Editing a minibinder against a DUF424 family protein

The target is a DUF424 family protein from Thermoprotei.

Target sequence: MNSKTCVVVLRVYIKVVEVDDGGSLRKVVGVCDEDLLGKVFRDGDLVLEINEEFFGGDIVEIDEAIALVESSNNVLAVGENIVSKLIEVGLAHPLAVNRISGIPYTIILRYES

Starting binder sequence: MTFFVPVDMKNMIIYPPGGKIIIKNGEFDADLSKVPGVSEKLLKKVYREARYMYDSVIRPENQ

In silico complex, binder last:
């Protein structure tokens, strides 16, 4: 075995923002790939800004972020790594993924039955 | 159990279980008959919450 698989530890920024929704607190989660924080992407009509106010929280390994997403009601995920992982584990749907300047993003809402 | 509702705010589409709802200019326009069991109250909540997140990170080019 002369060439080993390059195991990259994928990390994301994740931040929980509490929003007062008419007398009850609601948590909103911003999660983005490690290399995207602070960047701005433009695609003709739209600007995607990965701002620190929404995403600038803790940096964690992607598997840890998945656990937080599973327990969250409102998630915005940005970046190929986190979006692909969310699809892989069944938390995101490819039809609801959009791209700006090649950067994928998706919004995931959770409701209990 | 927990059910996720994917939302495409770029194209203004909500994907509730078993359905597809198009949002036109802030209103639920077209195909509501194709989404059984989903209340208008729920849809307004989904739209409001999705719009908050979208507007936090995405804006028109010339704002």
């Amino acid at each position: 075995m002369n060439s080993k698989t390059c195991v990259v530890v994928l990390r994301v920024y994740i931040k929980v923002v509490e929003v007062d929704d008419g007398g009850s607190l609601r948590k909103v989660v911003g999660v983005c790939d490690e290399d995207l924080l602070g960047k701005v992407f433009r695609d003709g009509d739209l600007v995607l800004e990965i701002n620190e106010e929404f995403f600038g929280g803790d940096i964690v390994e992607i598997d840890e972020a998945i656990a937080l997403v599973e327990s969250s009601n409102n998630v915005l995920a940005v970046g190929e790594n986190i979006v692909s992982k969310l699809i892989e584990v069944g938390l995101a749907h490819p039809l609801a993924v959009n791209r700006i300047s090649g950067i994928p993003y998706t919004i995931i809402l959770r409701y209990e039955s | 159990m927990t059910f996720f509702v994917p939302v495409d705010m770029k194209n203004m589409i909500i994907y509730p279980p078993g359905g597809k709802i198009i949002i036109k200019n802030g209103e639920f326009d077209a195909d509501l008959s194709k989404v059984p069991g989903v209340s208008e109250k729920l849809l307004k909540k989904v739209y409001r919450e999705a719009r908050y997140m979208y507007d936090s990170v995405i804006r028109p080019e010339n704002q």

All structures here are modelled, and every effect on binding is a prediction rather than a measurement.

Problem: The binder's helical Val46 rests against the target's Leu109 and Tyr111. Would you expect isoleucine in its place to destabilise the complex?

Solution: No, the complex is likely stabilised. Ile46 touches Tyr111, and the binder's Tyr54 gains contact with target Ile107. The larger hydrophobic side chain may seat the helix better. This becomes the working design.

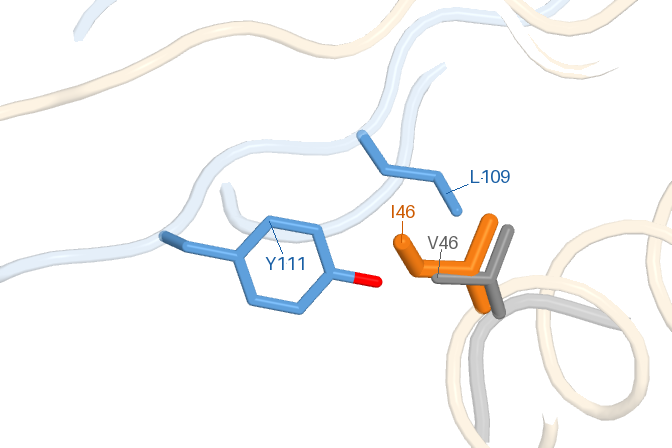
Isoleucine in place of Val46 near target Leu109 and Tyr111, with the old side chain gray, the new orange and target residues blue. In every panel, a dashed line is a polar contact in that particular model; only those that persist from model to model count as bonds in the text.

Problem: The binder's Asn11 grazes target Asn98, and its Tyr54 lies against target Tyr105 and Ile107. Are glutamine in place of Asn11 and aspartate in place of Tyr54 predicted to strengthen or weaken binding?

Solution: They are predicted to weaken it, and are dropped. Gln11 has no lasting contact, and Asp54 hydrogen-bonds to Tyr105. The binder shifts, and its first strand loses backbone bonds to target Tyr111 and Ser113. Lost aromatic packing could be responsible, but neither edit is tested alone.

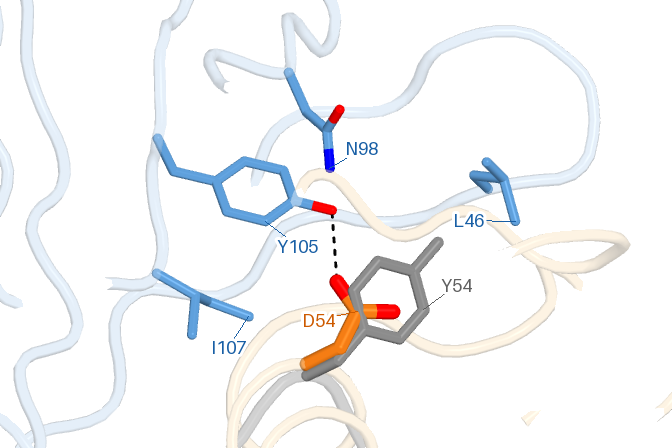
Aspartate in place of Tyr54, with target Tyr105 and Ile107.

Problem: The binder's Glu49 sits near target Asp21 and Leu109, forms a salt bridge with Arg26, and hydrogen-bonds to Asn74 and Tyr111. Will a variant with isoleucine in its place bind worse?

Solution: No, about equally, by prediction. Ile49 nestles against Asp21, Arg26, Asn74 and Leu109. Packing and relief from Asp21's like charge may offset the lost polar bonds. The working design keeps glutamate.

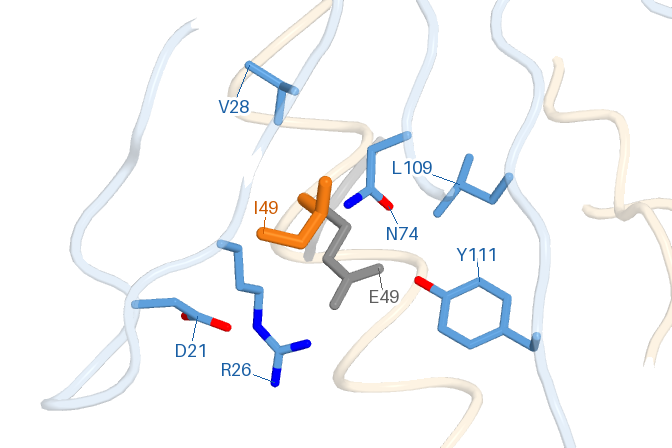
Isoleucine in place of Glu49, with target Asp21, Arg26, Asn74 and Leu109.

Problem: The binder's Glu61, in a loop, forms a salt bridge with target Arg42, bonds backbone to backbone with Asp45 and touches Val47. Categorise lysine in its place: affinity-enhancing, affinity-reducing or affinity-neutral.

Solution: Affinity-neutral in the model, so Glu61 stays. Lys61 loses the salt bridge but keeps the other contacts and hydrogen-bonds to target Gly44's backbone. Charge seems to matter little here.

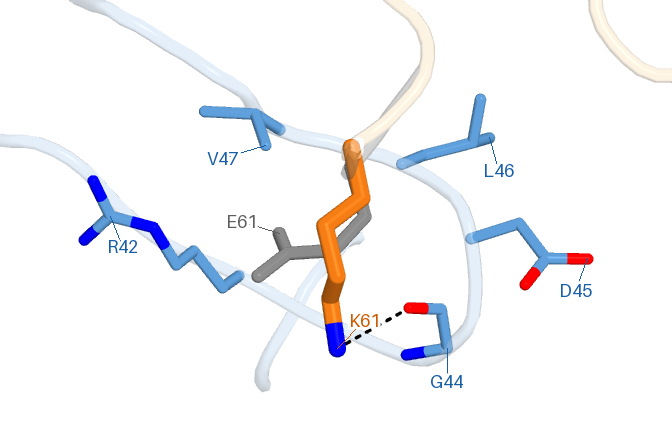
Lysine in place of Glu61, with target Arg42, Gly44, Asp45 and Val47.

Problem: The binder's Arg59 pairs its strand backbone with target Val47 and forms a salt bridge with the target's Glu49, close to target Arg42. If the binder carried histidine in its place, would binding get stronger?

Solution: Yes, it is predicted to, and His59 joins the working design. It keeps the Val47 contacts but gives up the salt bridge. Histidine is mostly uncharged, so easing repulsion from Arg42 may outweigh that loss.

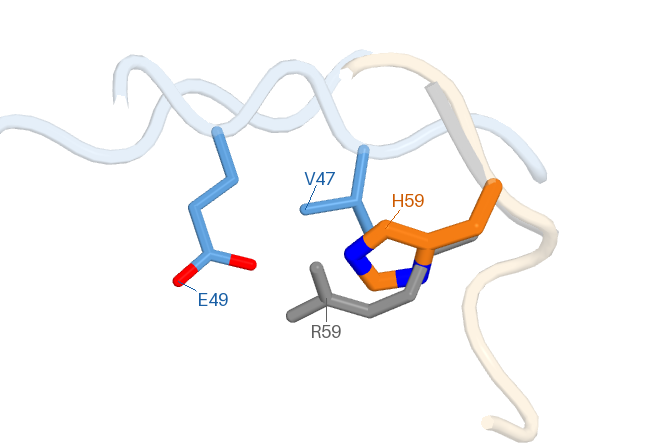
Histidine in place of Arg59, with target Val47 and Glu49.

Problem: The binder's Lys10, in a loop, leans on target Asn98. Would you expect aspartate in its place to destabilise the complex?

Solution: Yes, it is likely destabilised severely, so Lys10 stays. Asp10 makes no steady contact, and the binder's first strand loses its bonds to target Tyr111 and Ser113. The shorter, oppositely charged side chain may unsettle the loop, though local contacts hardly explain so large an effect.

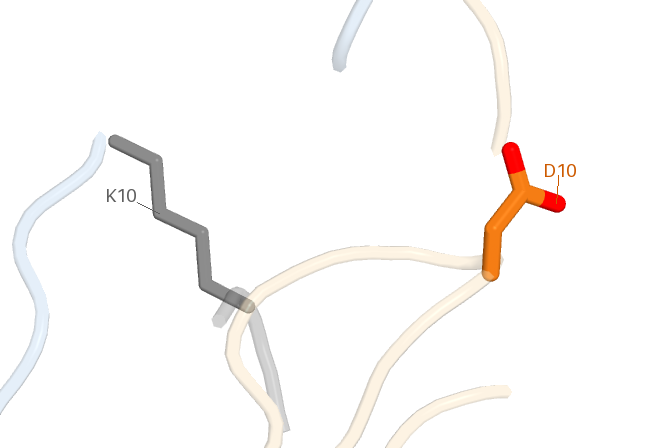
Aspartate in place of Lys10, with the old binder laid onto the new pose and no target residue close enough to draw.

Problem: The binder's Glu49 bonds to target Arg26, Asn74 and Tyr111, while its Ile58 sits among target Leu46, Leu48, Ile100 and Tyr105. Is asparagine in place of both predicted to strengthen or weaken binding?

Solution: It is predicted to weaken it greatly, and the pair is discarded. Asn49 hydrogen-bonds to Arg26 and Asn58 to target Val47's backbone, but the hydrophobic packing disappears and the binder's Glu61 loses contacts. Since position 49 tolerates isoleucine, a polar residue in the greasy site at 58 is the likelier cause, though this round cannot separate them.

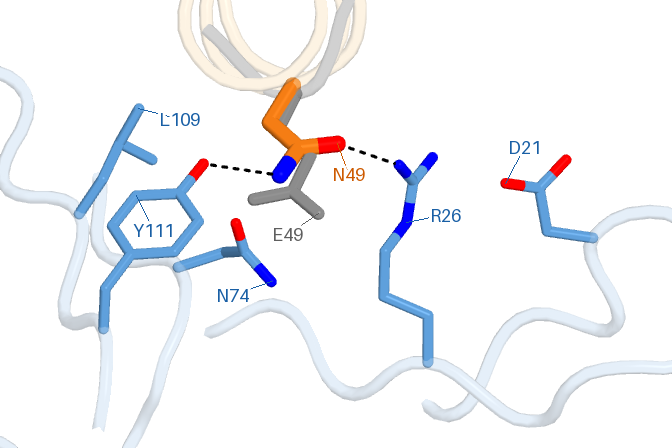
Asparagine in place of Glu49, with target Arg26, Asn74 and Tyr111.

Problem: The binder's Met1 hydrogen-bonds through its backbone to target Ser113. Will a variant with glutamine in its place bind worse?

Solution: Yes, it is predicted to bind worse, and Met1 stays. Gln1 makes the same bonds, so the contacts do not explain the decline.

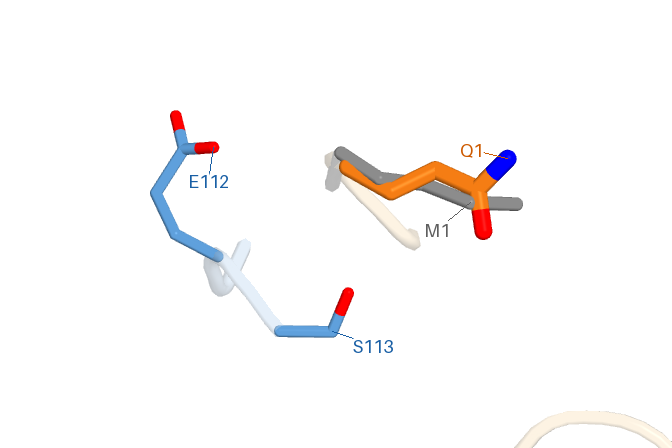
Glutamine in place of Met1, with target Glu112 and Ser113.

Problem: The binder's Pro6, in its first strand, touches target His93. Its helical Met53 reaches target Val28, Asn74, Val75, Leu76, Ile107 and Leu109. Categorise arginine in place of Pro6 plus leucine in place of Met53: affinity-enhancing, affinity-reducing or affinity-neutral.

Solution: Affinity-enhancing, by prediction, and both enter the working design. Arg6 lies along target Ala96 and hydrogen-bonds to Asn98 and Val97's backbone, while Leu53 meets target Phe54 and Ile107. The strand slides into a new register, pairing the binder's Met1 with target Tyr111 and Phe3 with Leu109. Removing proline, which lacks a backbone hydrogen-bond donor, may allow this, but neither edit can be credited alone.

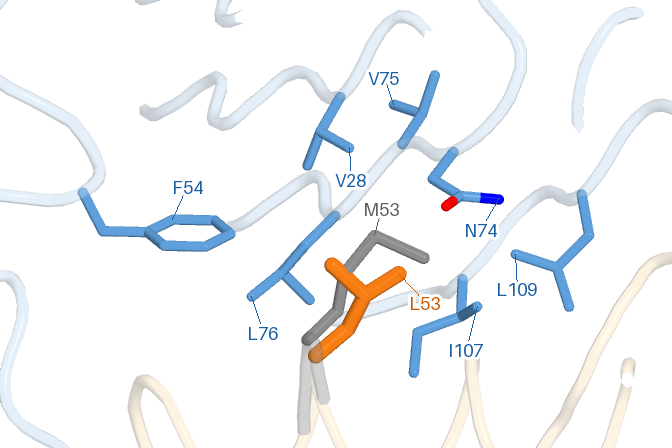
Leucine in place of Met53, with target Val28, Phe54, Leu76 and Ile107.

Problem: The binder's Phe4 sits against target Leu91, Ala92, His93 and Ile108. Its Lys45 touches target Tyr111 and forms a salt bridge with Asp21. With tyrosine in place of Phe4 and arginine in place of Lys45, would binding get stronger?

Solution: No, predicted binding stays about the same, and neither is kept. Tyr4 has the same neighbours, and Arg45 keeps Tyr111 without the salt bridge. These conservative edits probably preserve the packing that matters.

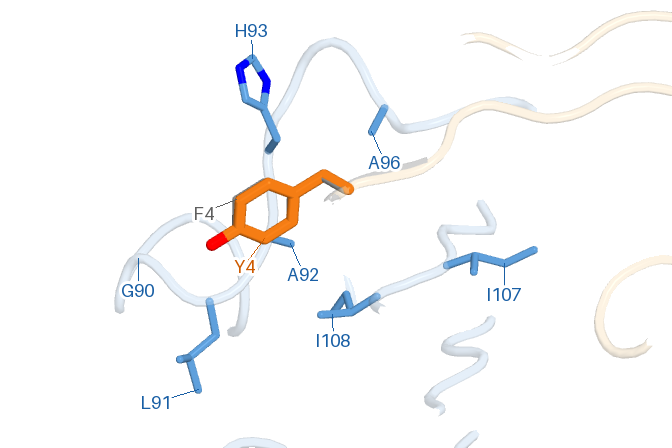
Tyrosine in place of Phe4, with target Leu91, Ala92, His93 and Ile108.

Problem: The binder's Arg6 contacts target Ala96, Val97 and Asn98. Would you expect asparagine in its place to destabilise the complex?

Solution: No, stability likely stays the same, and Arg6 remains. Asn6 reproduces those contacts and adds a hydrogen bond to target Leu95's backbone. This site seems to need hydrogen bonding more than positive charge.

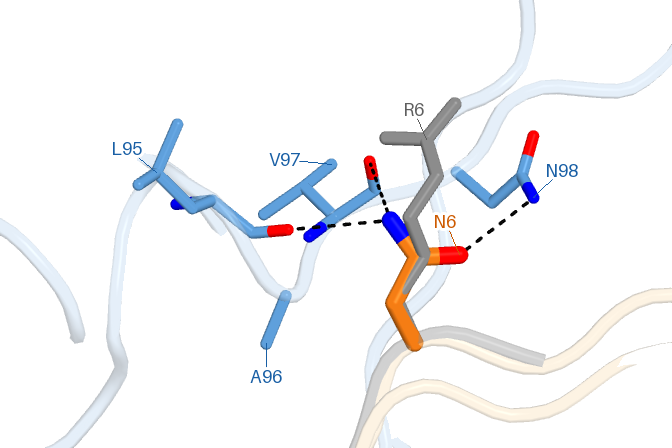
Asparagine in place of Arg6, with target Leu95, Ala96, Val97 and Asn98.

Problem: The binder's Arg6 bonds to target Val97 and Asn98, whereas its helical Lys41 has no steady target contact. Are asparagine in place of Arg6 and glutamate in place of Lys41 predicted to strengthen or weaken binding?

Solution: Neither; predicted binding holds level, and the working design is unchanged. Asn6 bonds as in the previous round. Glu41 also stays clear of the target, probably explaining why the charge reversal matters little.

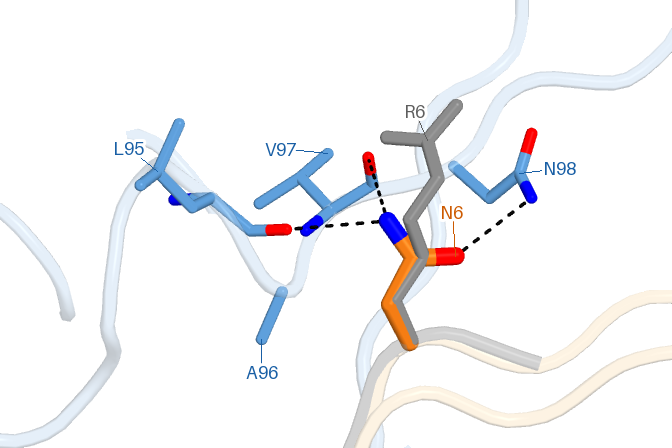
Asparagine in place of Arg6, with target Leu95 through Asn98.

Problem: The binder's Glu49 sits between target Arg26, which attracts it, and Asp21, which repels it. Will a variant with arginine in its place bind worse?

Solution: No, the model has it binding about equally, so glutamate stays. Arg49 forms a salt bridge with Asp21, hydrogen-bonds to target Asn74 and lies near Arg26. Either charge finds both a partner and a repelling neighbour, which may explain the tie.

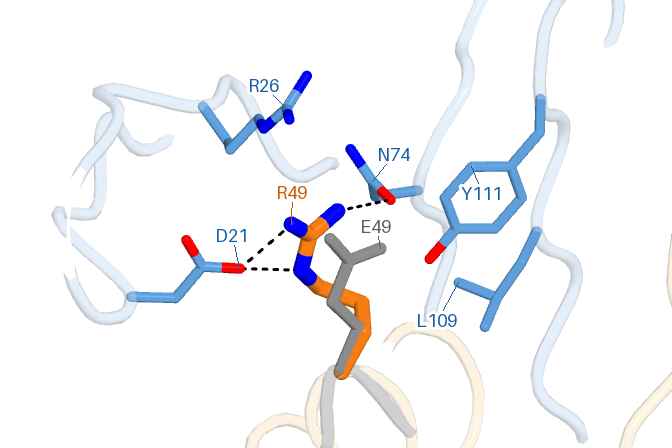
Arginine in place of Glu49, with target Asp21, Arg26 and Asn74.

Problem: The binder's Glu49 bonds to target Arg26, Asn74 and Tyr111, and its Tyr54 rests on target Tyr105. Categorise isoleucine in place of Glu49 plus phenylalanine in place of Tyr54: affinity-enhancing, affinity-reducing or affinity-neutral.

Solution: The pair is predicted to be affinity-neutral and is set aside. Ile49 touches target Arg26, Leu109 and Tyr111, and Phe54 still meets Tyr105, suggesting that tyrosine's hydroxyl is dispensable.

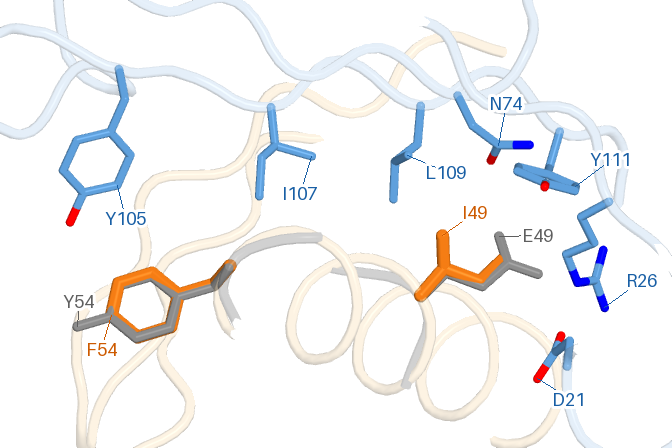
Isoleucine in place of Glu49 and phenylalanine in place of Tyr54, with target Arg26, Tyr105, Leu109 and Tyr111.

Problem: The binder's helical Ala50 touches target Ile107. If the binder carried methionine in its place, would binding get stronger?

Solution: No, it is predicted to weaken sharply, so Ala50 stays. Met50 only brushes Ile107 and target Leu109, while the binder's Arg6 loses its bond to target Asn98 and its Tyr15 leaves target His93. There is probably too little room for a long side chain.

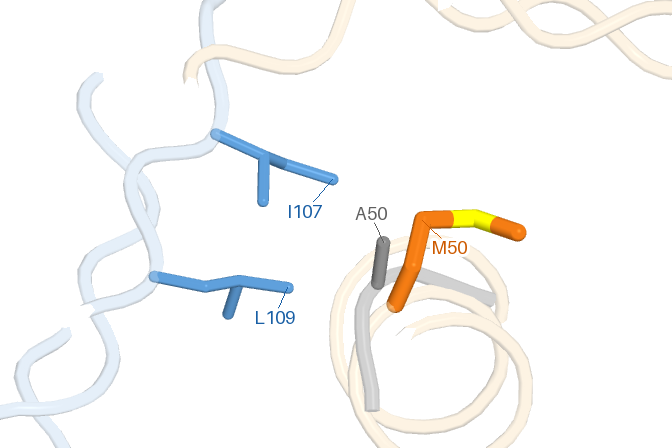
Methionine in place of Ala50, with target Ile107 and Leu109.

Problem: The binder's Val5 pairs its backbone with target Ile107 and touches both Ile107 and Leu109. Would you expect alanine in its place to destabilise the complex?

Solution: No, stability is likely unchanged, and Val5 is retained. Ala5 loses Leu109 but keeps its hold on Ile107, so backbone pairing may matter more here than bulk.

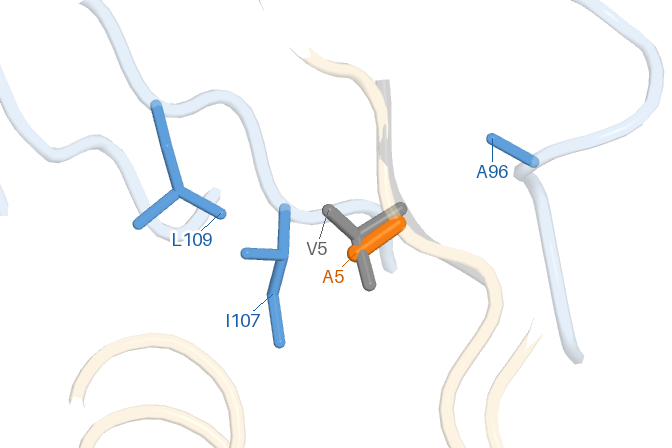
Alanine in place of Val5, with target Ile107 and Leu109.

The best design overall comes from round nine. It carries Arg6, Ile46, Leu53 and His59, and is predicted to bind far better than the starting binder.

Final binder sequence: MTFFVRVDMKNMIIYPPGGKIIIKNGEFDADLSKVPGVSEKLLKKIYREARYLYDSVIHPENQ

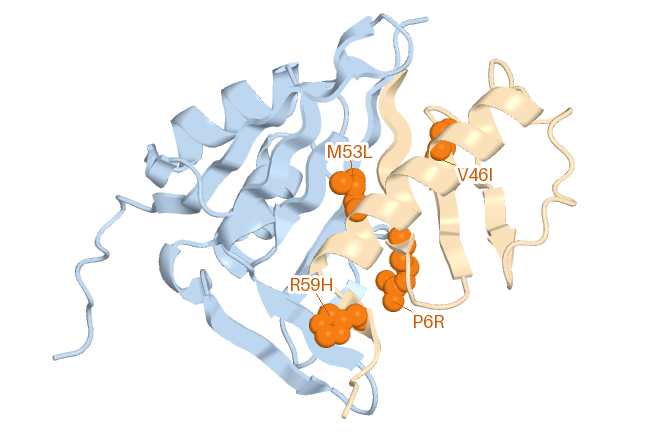
The final complex, with the target pale blue, the binder pale orange and side chains that differ from the start as orange spheres.

The predictions favor a binder that pairs backbones with the target along Ile107 to Tyr111 and along Asp45 to Glu49, with hydrophobic packing between. On the binder, they favor isoleucine at 46 against target Leu109 and Tyr111, a small residue at 50, and nonpolar side chains at 53, 57 and 58 around target Leu48, Phe54 and Tyr105. Aromatic rings suit binder positions 4 and 54, a hydrogen-bonding side chain suits 6, and histidine beats arginine at 59. Charge appears flexible at 41, 49 and 61.

The modelled results argue against methionine at binder position 50, aspartate at 10 and glutamine at 1. Less certainly, because they come only in paired edits, they discourage aspartate at 54 and asparagine at 58.